# Designing a nanobody against an ATP-dependent DNA helicase

The target is an ATP-dependent DNA helicase from Neoheterodontei.

Target sequence: MDIEQQKAFDLCLEGHNVLVTGLAGTGKTLLLTIIARALKALGKHVQVTSTTGIASTAFSADLKATTIHRWSGQHDGRYEAKHTAEIIMTSPKQENTLAEIRKNDVLIIDEVSMLSRKMFDQLEQICSIVRGSKKYFGGMQIILSGDFYQLPPVPNKQYNDDG

Starting nanobody sequence: QVQLQESGGGLVQAGGSLRLSCAASGNIFSIDLRGWYRQAPGKEREFVAGIFTFGLTFYADSVKGRFTISRDNAKNTVYLQMNSLKPEDTAVYYCAVIPIFPPIRPGDDDYWGQGTQVTVSS

Predicted complex (target, then binder):
């Protein structure tokens, strides 16, 4: 690990919310894998998520990476966060989703630049409501990764989720 | 294969000190967490202190300020200095090496010592 990767590792292990960014091919997936394993070694419940199923397969199987939507119970973002949180807390079919959100200590979101602001805000609200805490993400530590140099130049034009 | 040899446990009066040592052999990991866990009778094993390969340290809240972990990579040994001991620190202390990178074969997860008893009398 180089010195900048070591700084990111230390900040993550010390409990800070961290944004890991850089050019494509910087080894972000490997760094996130090392961070996730180290946090698990400290006894933390860690969930690795990505925006797509294909992106989640880049992580080693022991991390059990999944999509944000599958983990959080968000579908395409069509429902309000309060409604989604109520379904999670009351539906027997959502018992696993409820347990996962409540037990989790650290949420890692890979490719966060591909997630709409609406979906990100809904995720934060769902976590806060389900965990019964007004702290950011209901008190979870949040580690984000993205490559802002590859963002679309006109965000939300091609995948307007209100239509 | 990694083998761990613990030493330094024993009986001590409350307020006293002990120093645990754990020598490892056969370690090939680039990044690992080494440290100490403890298990009191009837309780689950709990984390006490850990130190990563690059020196970052962590402590359970119950031992912060009283315990100090250190590591000598040349001797492949980790130490736990335990000061201001309390009766609630009484437990079997286990040395552990937790591989972080590279991952080894499935089933070669963590390495544990046999444990050393620490008893703190009031």
């Amino acid at each position: 690990m180089d010195i900048e990767q070591q700084k990111a590792f230390d900040l993550c292990l010390e409990g800070h919310n961290v944004l890991v960014t850089g050019l494509a091919g910087t080894g972000k997936t490997l760094l996130l894998t090392i961070i996730a394993r180290a946090l698990k070694a400290l006894g933390k419940h860690v969930q690795v998520t990505s925006t797509t199923g294909i992106a989640s397969t880049a992580f080693s199987a022991d991390l059990k990476a999944t999509t944000i939507h599958r983990w959080s119970g968000q579908h395409d973002g069509r429902y309000e966060a309060k409604h989604t949180a109520e379904i999670i807390m009351t539906s027997p079919k959502q018992e696993n989703t409820l347990a996962e959100i409540r037990k989790n200590d650290v949420l890692i979101i890979d490719e966060v630049s591909m997630l709409s602001r609406k979906m990100f805000d809904q995720l934060e609200q769902i976590c806060s409501i389900v965990r019964g805490s007004k702290k950011y993400f209901g008190g979870m530590q949040i580690i984000l990764s993205g490559d802002f140099y590859q963002l679309p130049p006109v965000p939300n034009k091609q995948y307007n989720d209100d239509g | 294969q990694v083998q761990l040899q613990e030493s330094g446990g024993g009986l001590v009066q409350a307020g006293g000190s002990l120093r645990l040592s754990c020598a490892a052999s056969g370690n090939i990991f680039s990044i690992d967490l080494r440290g100490w866990y403890r298990q009191a009778p009837g309780k689950e094993r709990e984390f006490v202190a850990g130190i990563f390969t690059f020196g970052l340290t962590f402590y359970a809240d119950s031992v912060k300020g009283r315990f100090t972990i250190s590591r000598d990579n040349a001797k492949n040994t980790v130490y736990l200095q335990m000061n201001s001991l309390k009766p609630e620190d009484t437990a079997v202390y286990y040395c552990a090496v937790i591989p972080i990178f590279p991952p080894i074969r499935p089933g070669d997860d963590d390495y544990w010592g046999q444990g050393t008893q620490v008893t703190v009398s009031s």

None of these binders has been made or assayed, so every structure and outcome is a computed prediction.

## The far end of CDR3

The first candidate carries Asp108Ala + Asp110Arg in CDR3 (numbering is sequential along each chain). Its predicted binding strength is higher than for the running best, here the starting nanobody. Neither aspartate has a steady target contact, nor does Ala108, and Arg110 only grazes target Ala41. Elsewhere, the backbone of binder Ile100 gains a hydrogen bond to target Arg37, while binder Phe101 loses contact with target Ile34. A less negative loop may settle differently against the target, although the two mutations cannot be judged separately. Both are carried forward.

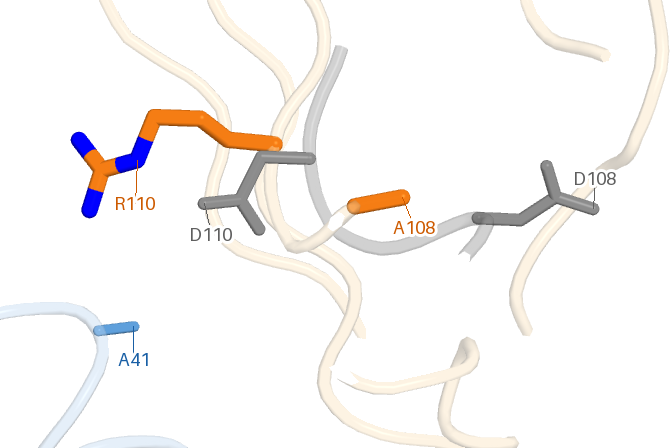
Asp108Ala + Asp110Arg near target Ala41, with old side chains in gray, new ones in orange and the target residue in blue. Throughout, dashed lines are the polar contacts of just the one model drawn; a bond that most other predictions lack is treated as absent in the text.

The next candidate adds Pro106Gly + Gly107Asp in the same loop. Computationally, it binds favorably compared with the running best. Neither position holds a steady target contact before or after, so the contacts do not explain the gain. Proline restricts a backbone and glycine frees it, which makes a change in loop shape one possibility. This candidate becomes the running best.

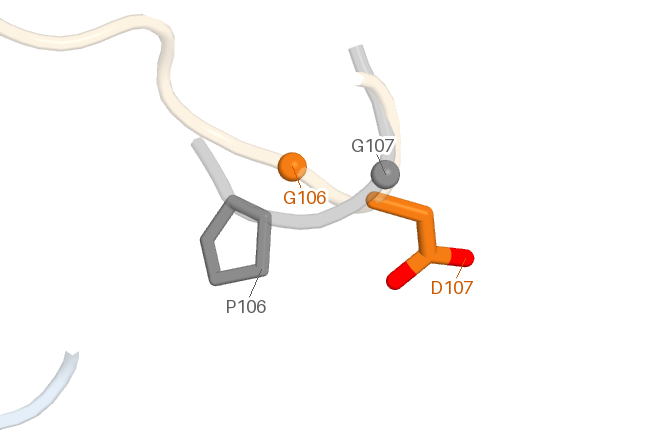
Pro106Gly + Gly107Asp, with no target residue near enough to be drawn.

## The aromatic rings of CDR2

When introduced into CDR2, Phe52Tyr + Phe58Tyr is predicted to impair binding severely. Binder Phe52 lies against target Phe9, Leu13, Ala38 and Leu42, and binder Phe58 against target Leu13 and Leu42. Tyr52 keeps its neighbors and adds a hydrogen bond to the backbone of target Ala38. Tyr58 stays on target Leu42 but trades packing against Leu13 for a hydrogen bond to that residue's backbone. Burying a hydroxyl takes room and strips it of water, and on this nonpolar surface the new bonds may not repay the cost. Both phenylalanines stay.

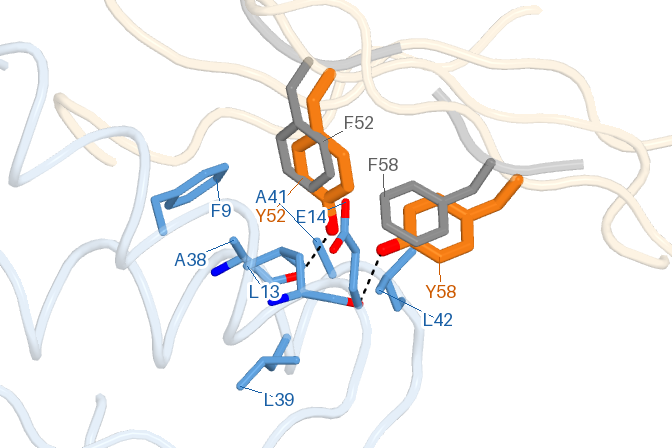
Phe52Tyr + Phe58Tyr among target residues including Phe9, Leu13, Ala38 and Leu42.

With Ile31Val + Phe52Ser, in CDR1 and CDR2, predicted binding is far down against the running best. Binder residue 31 moves from target Ile34 to Phe9, and Ser52 merely brushes target Phe9 and Asp10 in place of the ring's broad contact. Binder Leu33 shifts from target Ala41 to Ala38 and Leu42, binder Phe101 regains target Ile34, and the hydrogen bond to target Arg37 disappears. Serine is probably too small and polar to cover the patch, though the valine may share the blame. The pair is dropped.

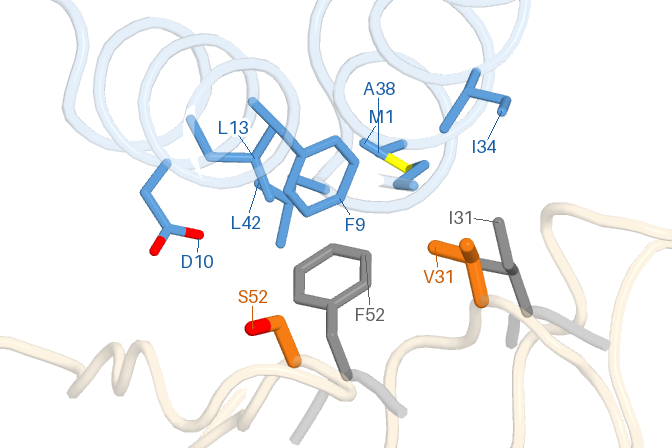
Ile31Val + Phe52Ser with target residues including Phe9, Asp10, Leu13 and Ile34.

## The contact face of CDR3

Predicted binding strength for the Pro99Arg + Ile100Leu candidate is much lower than for the running best. Binder Pro99 has no steady contact, and Arg99 just reaches target Arg37, a like charge. Binder Ile100 rests on target Ile34, Arg37 and Ala38; leucine gives up Ile34 but keeps the rest, including the backbone hydrogen bond. Binder Pro103 also leaves target Arg37. Binder Tyr37 gains a hydrogen bond to the backbone of target Ala41, and binder Phe101 meets target Ile34, but these gains evidently fall short. Neither mutation is kept.

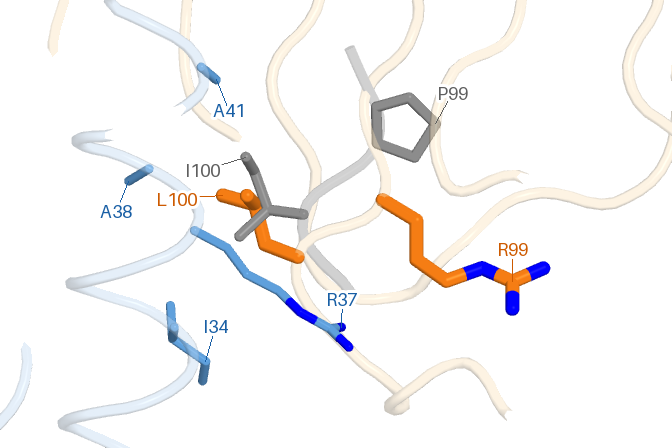
Pro99Arg + Ile100Leu beside target Ile34, Arg37, Ala38 and Ala41.

The binder carrying Ile100Leu alone is computed to bind unfavorably compared with the running best. Leucine again keeps target Arg37 and Ala38 and loses Ile34, which binder Phe101 picks up. Isoleucine branches closer to the backbone than its isomer does, and that shape may fit this helix better. The loss is smaller than for the preceding pair, suggesting that Pro99Arg does additional harm there, perhaps through charge repulsion or a looser loop. Ile100 remains.

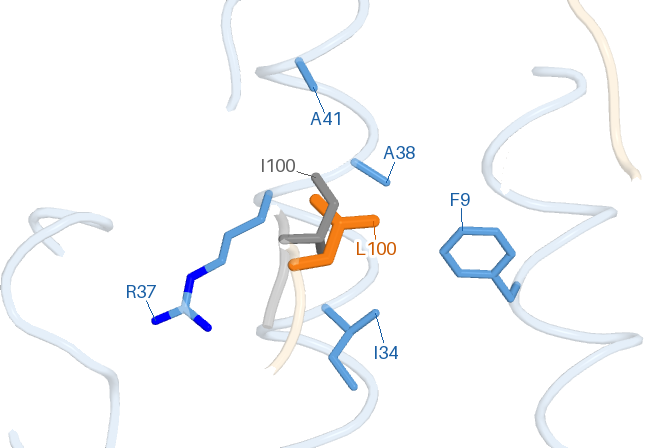
Ile100Leu with target Phe9, Ile34, Arg37, Ala38 and Ala41.

## The surface around target Leu13 and Leu42

Introducing Leu33Met + Phe58Ile, in CDR1 and CDR2, greatly impairs modelled binding. Binder Leu33 sits against target Ala41, whereas methionine lies on target Leu42, which the binder's framework residue Phe47 now also touches. Ile58 keeps target Leu42 but no longer reaches Leu13. Gathering side chains on one leucine seems a poor exchange for covering the wider surface, although either mutation could dominate. The running best is unchanged.

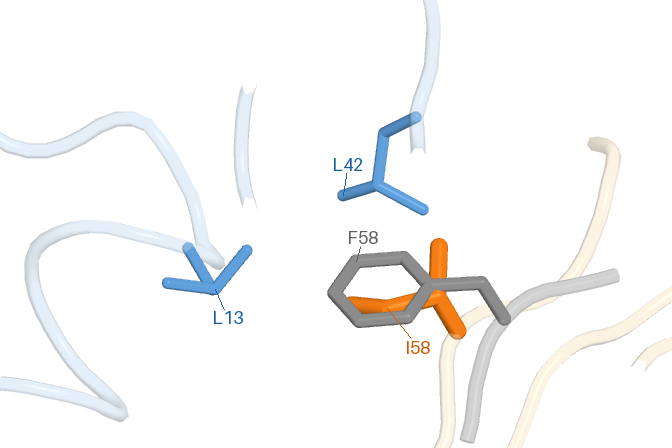
Phe58Ile next to target Leu13 and Leu42.

Leu56Glu + Phe58Leu in CDR2 sends predicted binding far below the running best. Both original side chains lean on target Leu13, and Phe58 also covers target Leu42. The candidate has no reliably modelled position on the target, so its contacts are unknown. A glutamate could be unwelcome near the acidic target residues Asp10 and Glu14, and leucine offers less surface than a ring. The pair is discarded.

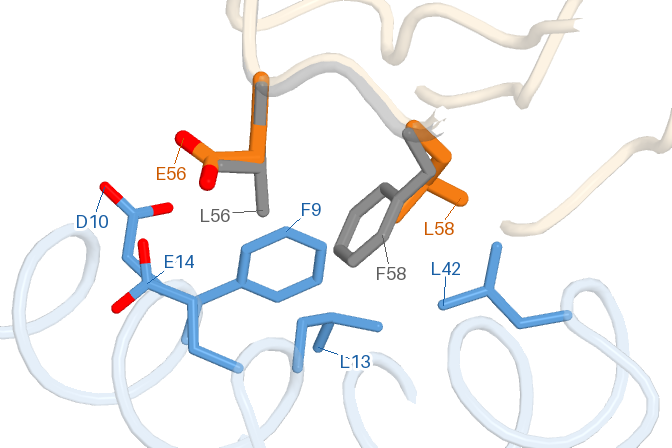
Leu56Glu + Phe58Leu laid onto the earlier design's pose, with target Phe9, Asp10, Leu13, Glu14 and Leu42.

For Leu56Lys + Phe58Lys, computed binding strength is lower than for the running best. Lys56 preserves the contact with target Leu13, adds one with Asp10 and forms a salt bridge to Glu14. Lys58 stays against target Leu42 but swaps packing on Leu13 for a hydrogen bond to its backbone. Lysine's long hydrocarbon stem and positive tip may suit this partly acidic edge, which would explain a milder loss than with the preceding pair. Leu56 and Phe58 are nevertheless retained.

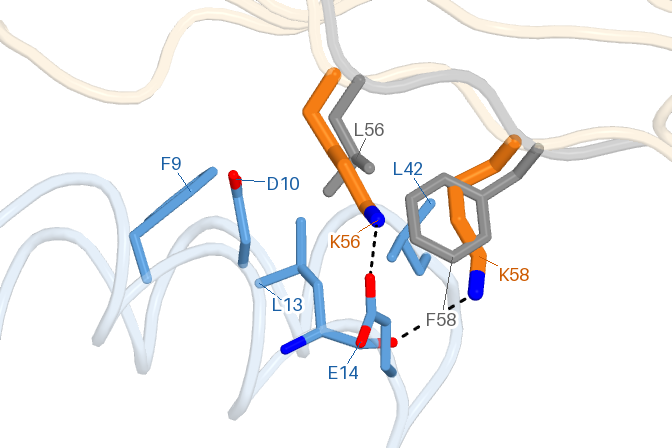
Leu56Lys + Phe58Lys with target Phe9, Asp10, Leu13, Glu14 and Leu42.

Computationally, the binder carrying Leu33Phe + Phe58Lys binds very unfavorably compared with the running best. The original residues cover target Ala41, Leu13 and Leu42, but the candidate yields no trustworthy complex for comparison. A rigid ring at binder position 33 might crowd the interface while lysine removes aromatic surface at position 58. Neither is adopted.

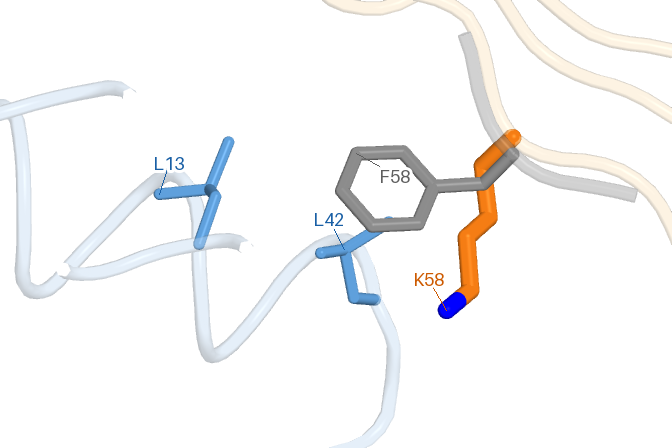
Phe58Lys alongside target Leu13 and Leu42.

When introduced into this binder, Phe52Glu + Phe58Tyr is expected to impair binding greatly. The nanobody takes up a different pose, and both positions leave the patch around target Leu13 and Leu42. Glu52 contacts target Leu19 and hydrogen bonds to its backbone, while Tyr58 lies on target Thr21 and bonds to the backbones of Leu19 and Thr21. The cost of burying a carboxylate in the original site may drive the move. New hydrogen bonds are no guarantee of improvement, and the candidate is set aside.

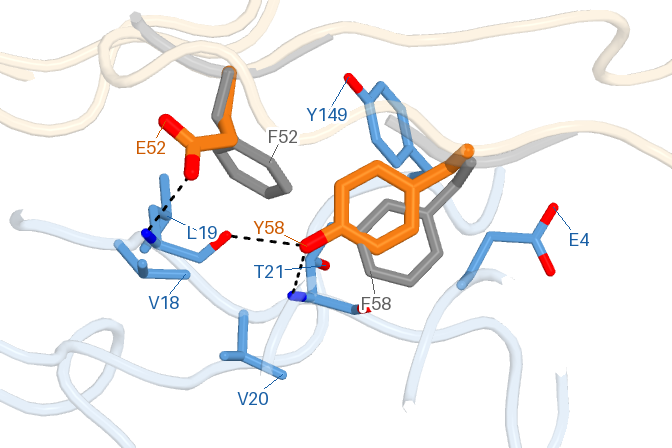
Phe52Glu + Phe58Tyr with the old binder laid onto the new pose, near target residues including Leu19, Val20 and Thr21.

With Leu56Ser alone, predicted binding is sharply down against the running best. Serine forms a hydrogen bond to target Asp10 but abandons the leucine's contact with target Leu13. Because this mutation is isolated, the loss belongs to binder position 56. The position probably needs enough hydrocarbon to reach the target leucine, as leucine and lysine both do. Leu56 stays.

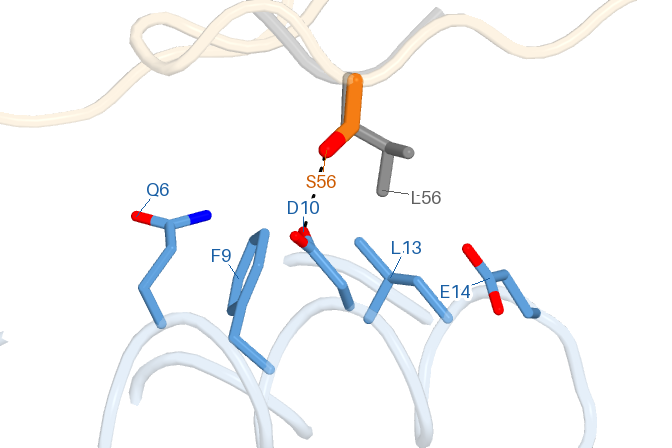
Leu56Ser with target Gln6, Phe9, Asp10, Leu13 and Glu14.

## The CDR loops across the target helices

The Phe52Pro + Ile98Ala candidate, mutated in CDR2 and CDR3, has far lower predicted binding strength than the running best. It removes the ring that spans target Phe9, Leu13, Ala38 and Leu42 and shortens the side chain resting on target Ala41. No dependable pose emerges. Both mutations take away nonpolar surface, and proline may also distort the CDR2 backbone. The pair is rejected.

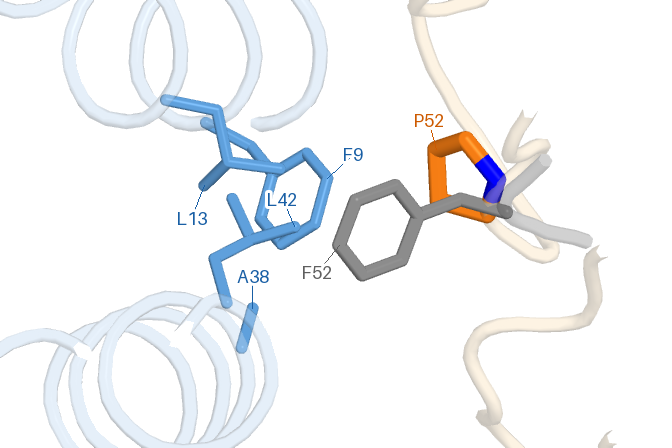
Phe52Pro with target Phe9, Leu13, Ala38 and Leu42.

The binder carrying Ile100Leu + Phe101Ile in CDR3 is computed to bind much less favorably than the running best. This time Leu100 retains all the isoleucine's contacts, including target Ile34, so losing that contact is not inevitable with leucine. Binder Phe101 reaches target Leu30, whereas Ile101 only skims target Arg37, and binder Pro103 loses its hold on that arginine. Comparison with Ile100Leu alone suggests that removing the ring adds to the damage, perhaps because isoleucine lacks its reach. Both original residues remain.

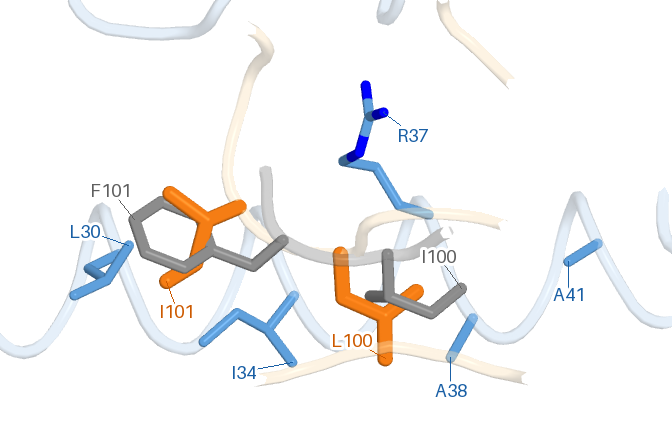
Ile100Leu + Phe101Ile with target Leu30, Ile34, Arg37, Ala38 and Ala41.

Introducing Phe52Ile + Pro103Glu, in CDR2 and CDR3, strongly impairs predicted binding. In the running best, Phe52 covers the target's nonpolar patch and Pro103 lies against target Arg37. Glutamate could in principle pair with that arginine, but the modelled complex is too uncertain to show any contacts. Isoleucine may be a poor substitute for a flat ring, or CDR3 may need its proline. Neither mutation goes forward.

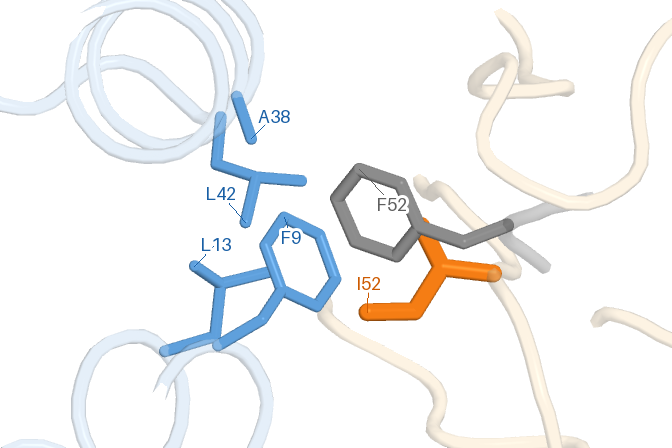
Phe52Ile among target Phe9, Leu13, Ala38 and Leu42.

Ile31Tyr + Phe58Leu, in CDR1 and CDR2, puts expected binding far below the running best. Binder Ile31 ordinarily touches target Ile34, and binder Phe58 bridges target Leu13 and Leu42. The candidate cannot be placed on the target with confidence, leaving the cause open. Both candidates containing Phe58Leu fare this way, which casts suspicion on it, but the bulky tyrosine could also be responsible. The running best stands.

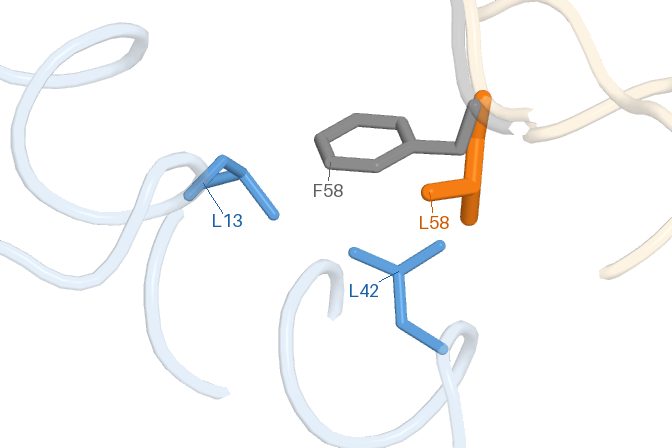
Phe58Leu laid onto the earlier design's pose, beside target Leu13 and Leu42.

## The edge near the target's N-terminus

For Phe54Ser in CDR2, predicted binding strength is higher than for the running best. Binder Phe54 lies against target Met1 and Gln6, whereas serine makes only glancing contact with target Gln6 and Asp10. This edge is more polar than the patch beneath binder Phe52, so a small hydrophilic residue may suit it or let neighboring side chains settle. The contacts alone do not establish the reason. The mutation is kept.

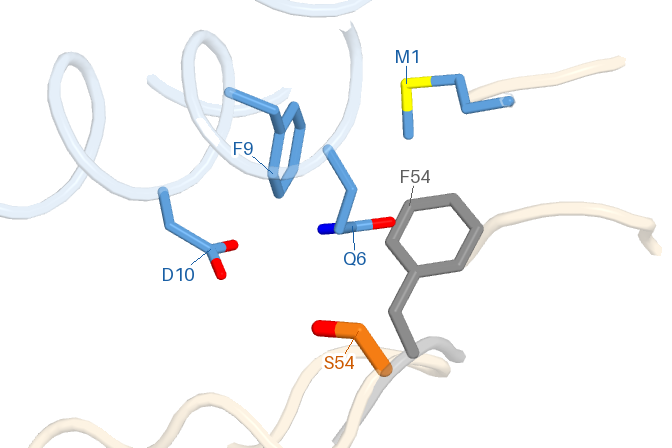
Phe54Ser with target Met1, Gln6, Phe9 and Asp10.

## The interface as a whole

The best design overall carries Phe54Ser + Pro106Gly + Gly107Asp + Asp108Ala + Asp110Arg. It is predicted to bind far better than the starting nanobody, and its interface is modelled with confidence.

Final sequence: QVQLQESGGGLVQAGGSLRLSCAASGNIFSIDLRGWYRQAPGKEREFVAGIFTSGLTFYADSVKGRFTISRDNAKNTVYLQMNSLKPEDTAVYYCAVIPIFPPIRGDADRYWGQGTQVTVSS

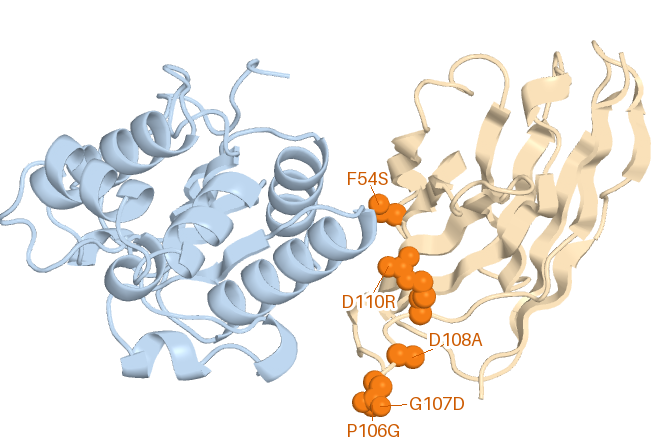
The final complex, with the target in pale blue, the binder in pale orange and side chains that differ from the start as orange spheres.

The predictions favor a binder that covers the nonpolar face of the target's helices with closely fitting hydrophobic side chains. In CDR2, that means Phe52 over target Phe9, Leu13, Ala38 and Leu42, Phe58 across target Leu13 and Leu42, and Leu56 against target Asp10, Leu13 and Glu14. In CDR3, it means Ile100 on target Ile34, Arg37 and Ala38 with its backbone hydrogen bond to Arg37, Phe101 on target Leu30 and Ile34, and Pro103 on target Arg37. Aliphatic binder residues complete the cover, with Ile31 on target Ile34, and Leu33 and Ile98 on target Ala41. Single mutations support the choice of binder Leu56 and Ile100, while the case for the others rests on pairs.

The predictions disfavor shrinking or reshaping these side chains, or adding hydroxyls and charges to them, even when a hydrogen bond or salt bridge results. They favor change around the margins instead: a small polar residue at binder position 54, and a less acidic, remodelled stretch of CDR3 from 106 to 110 that makes almost no direct contact with the target.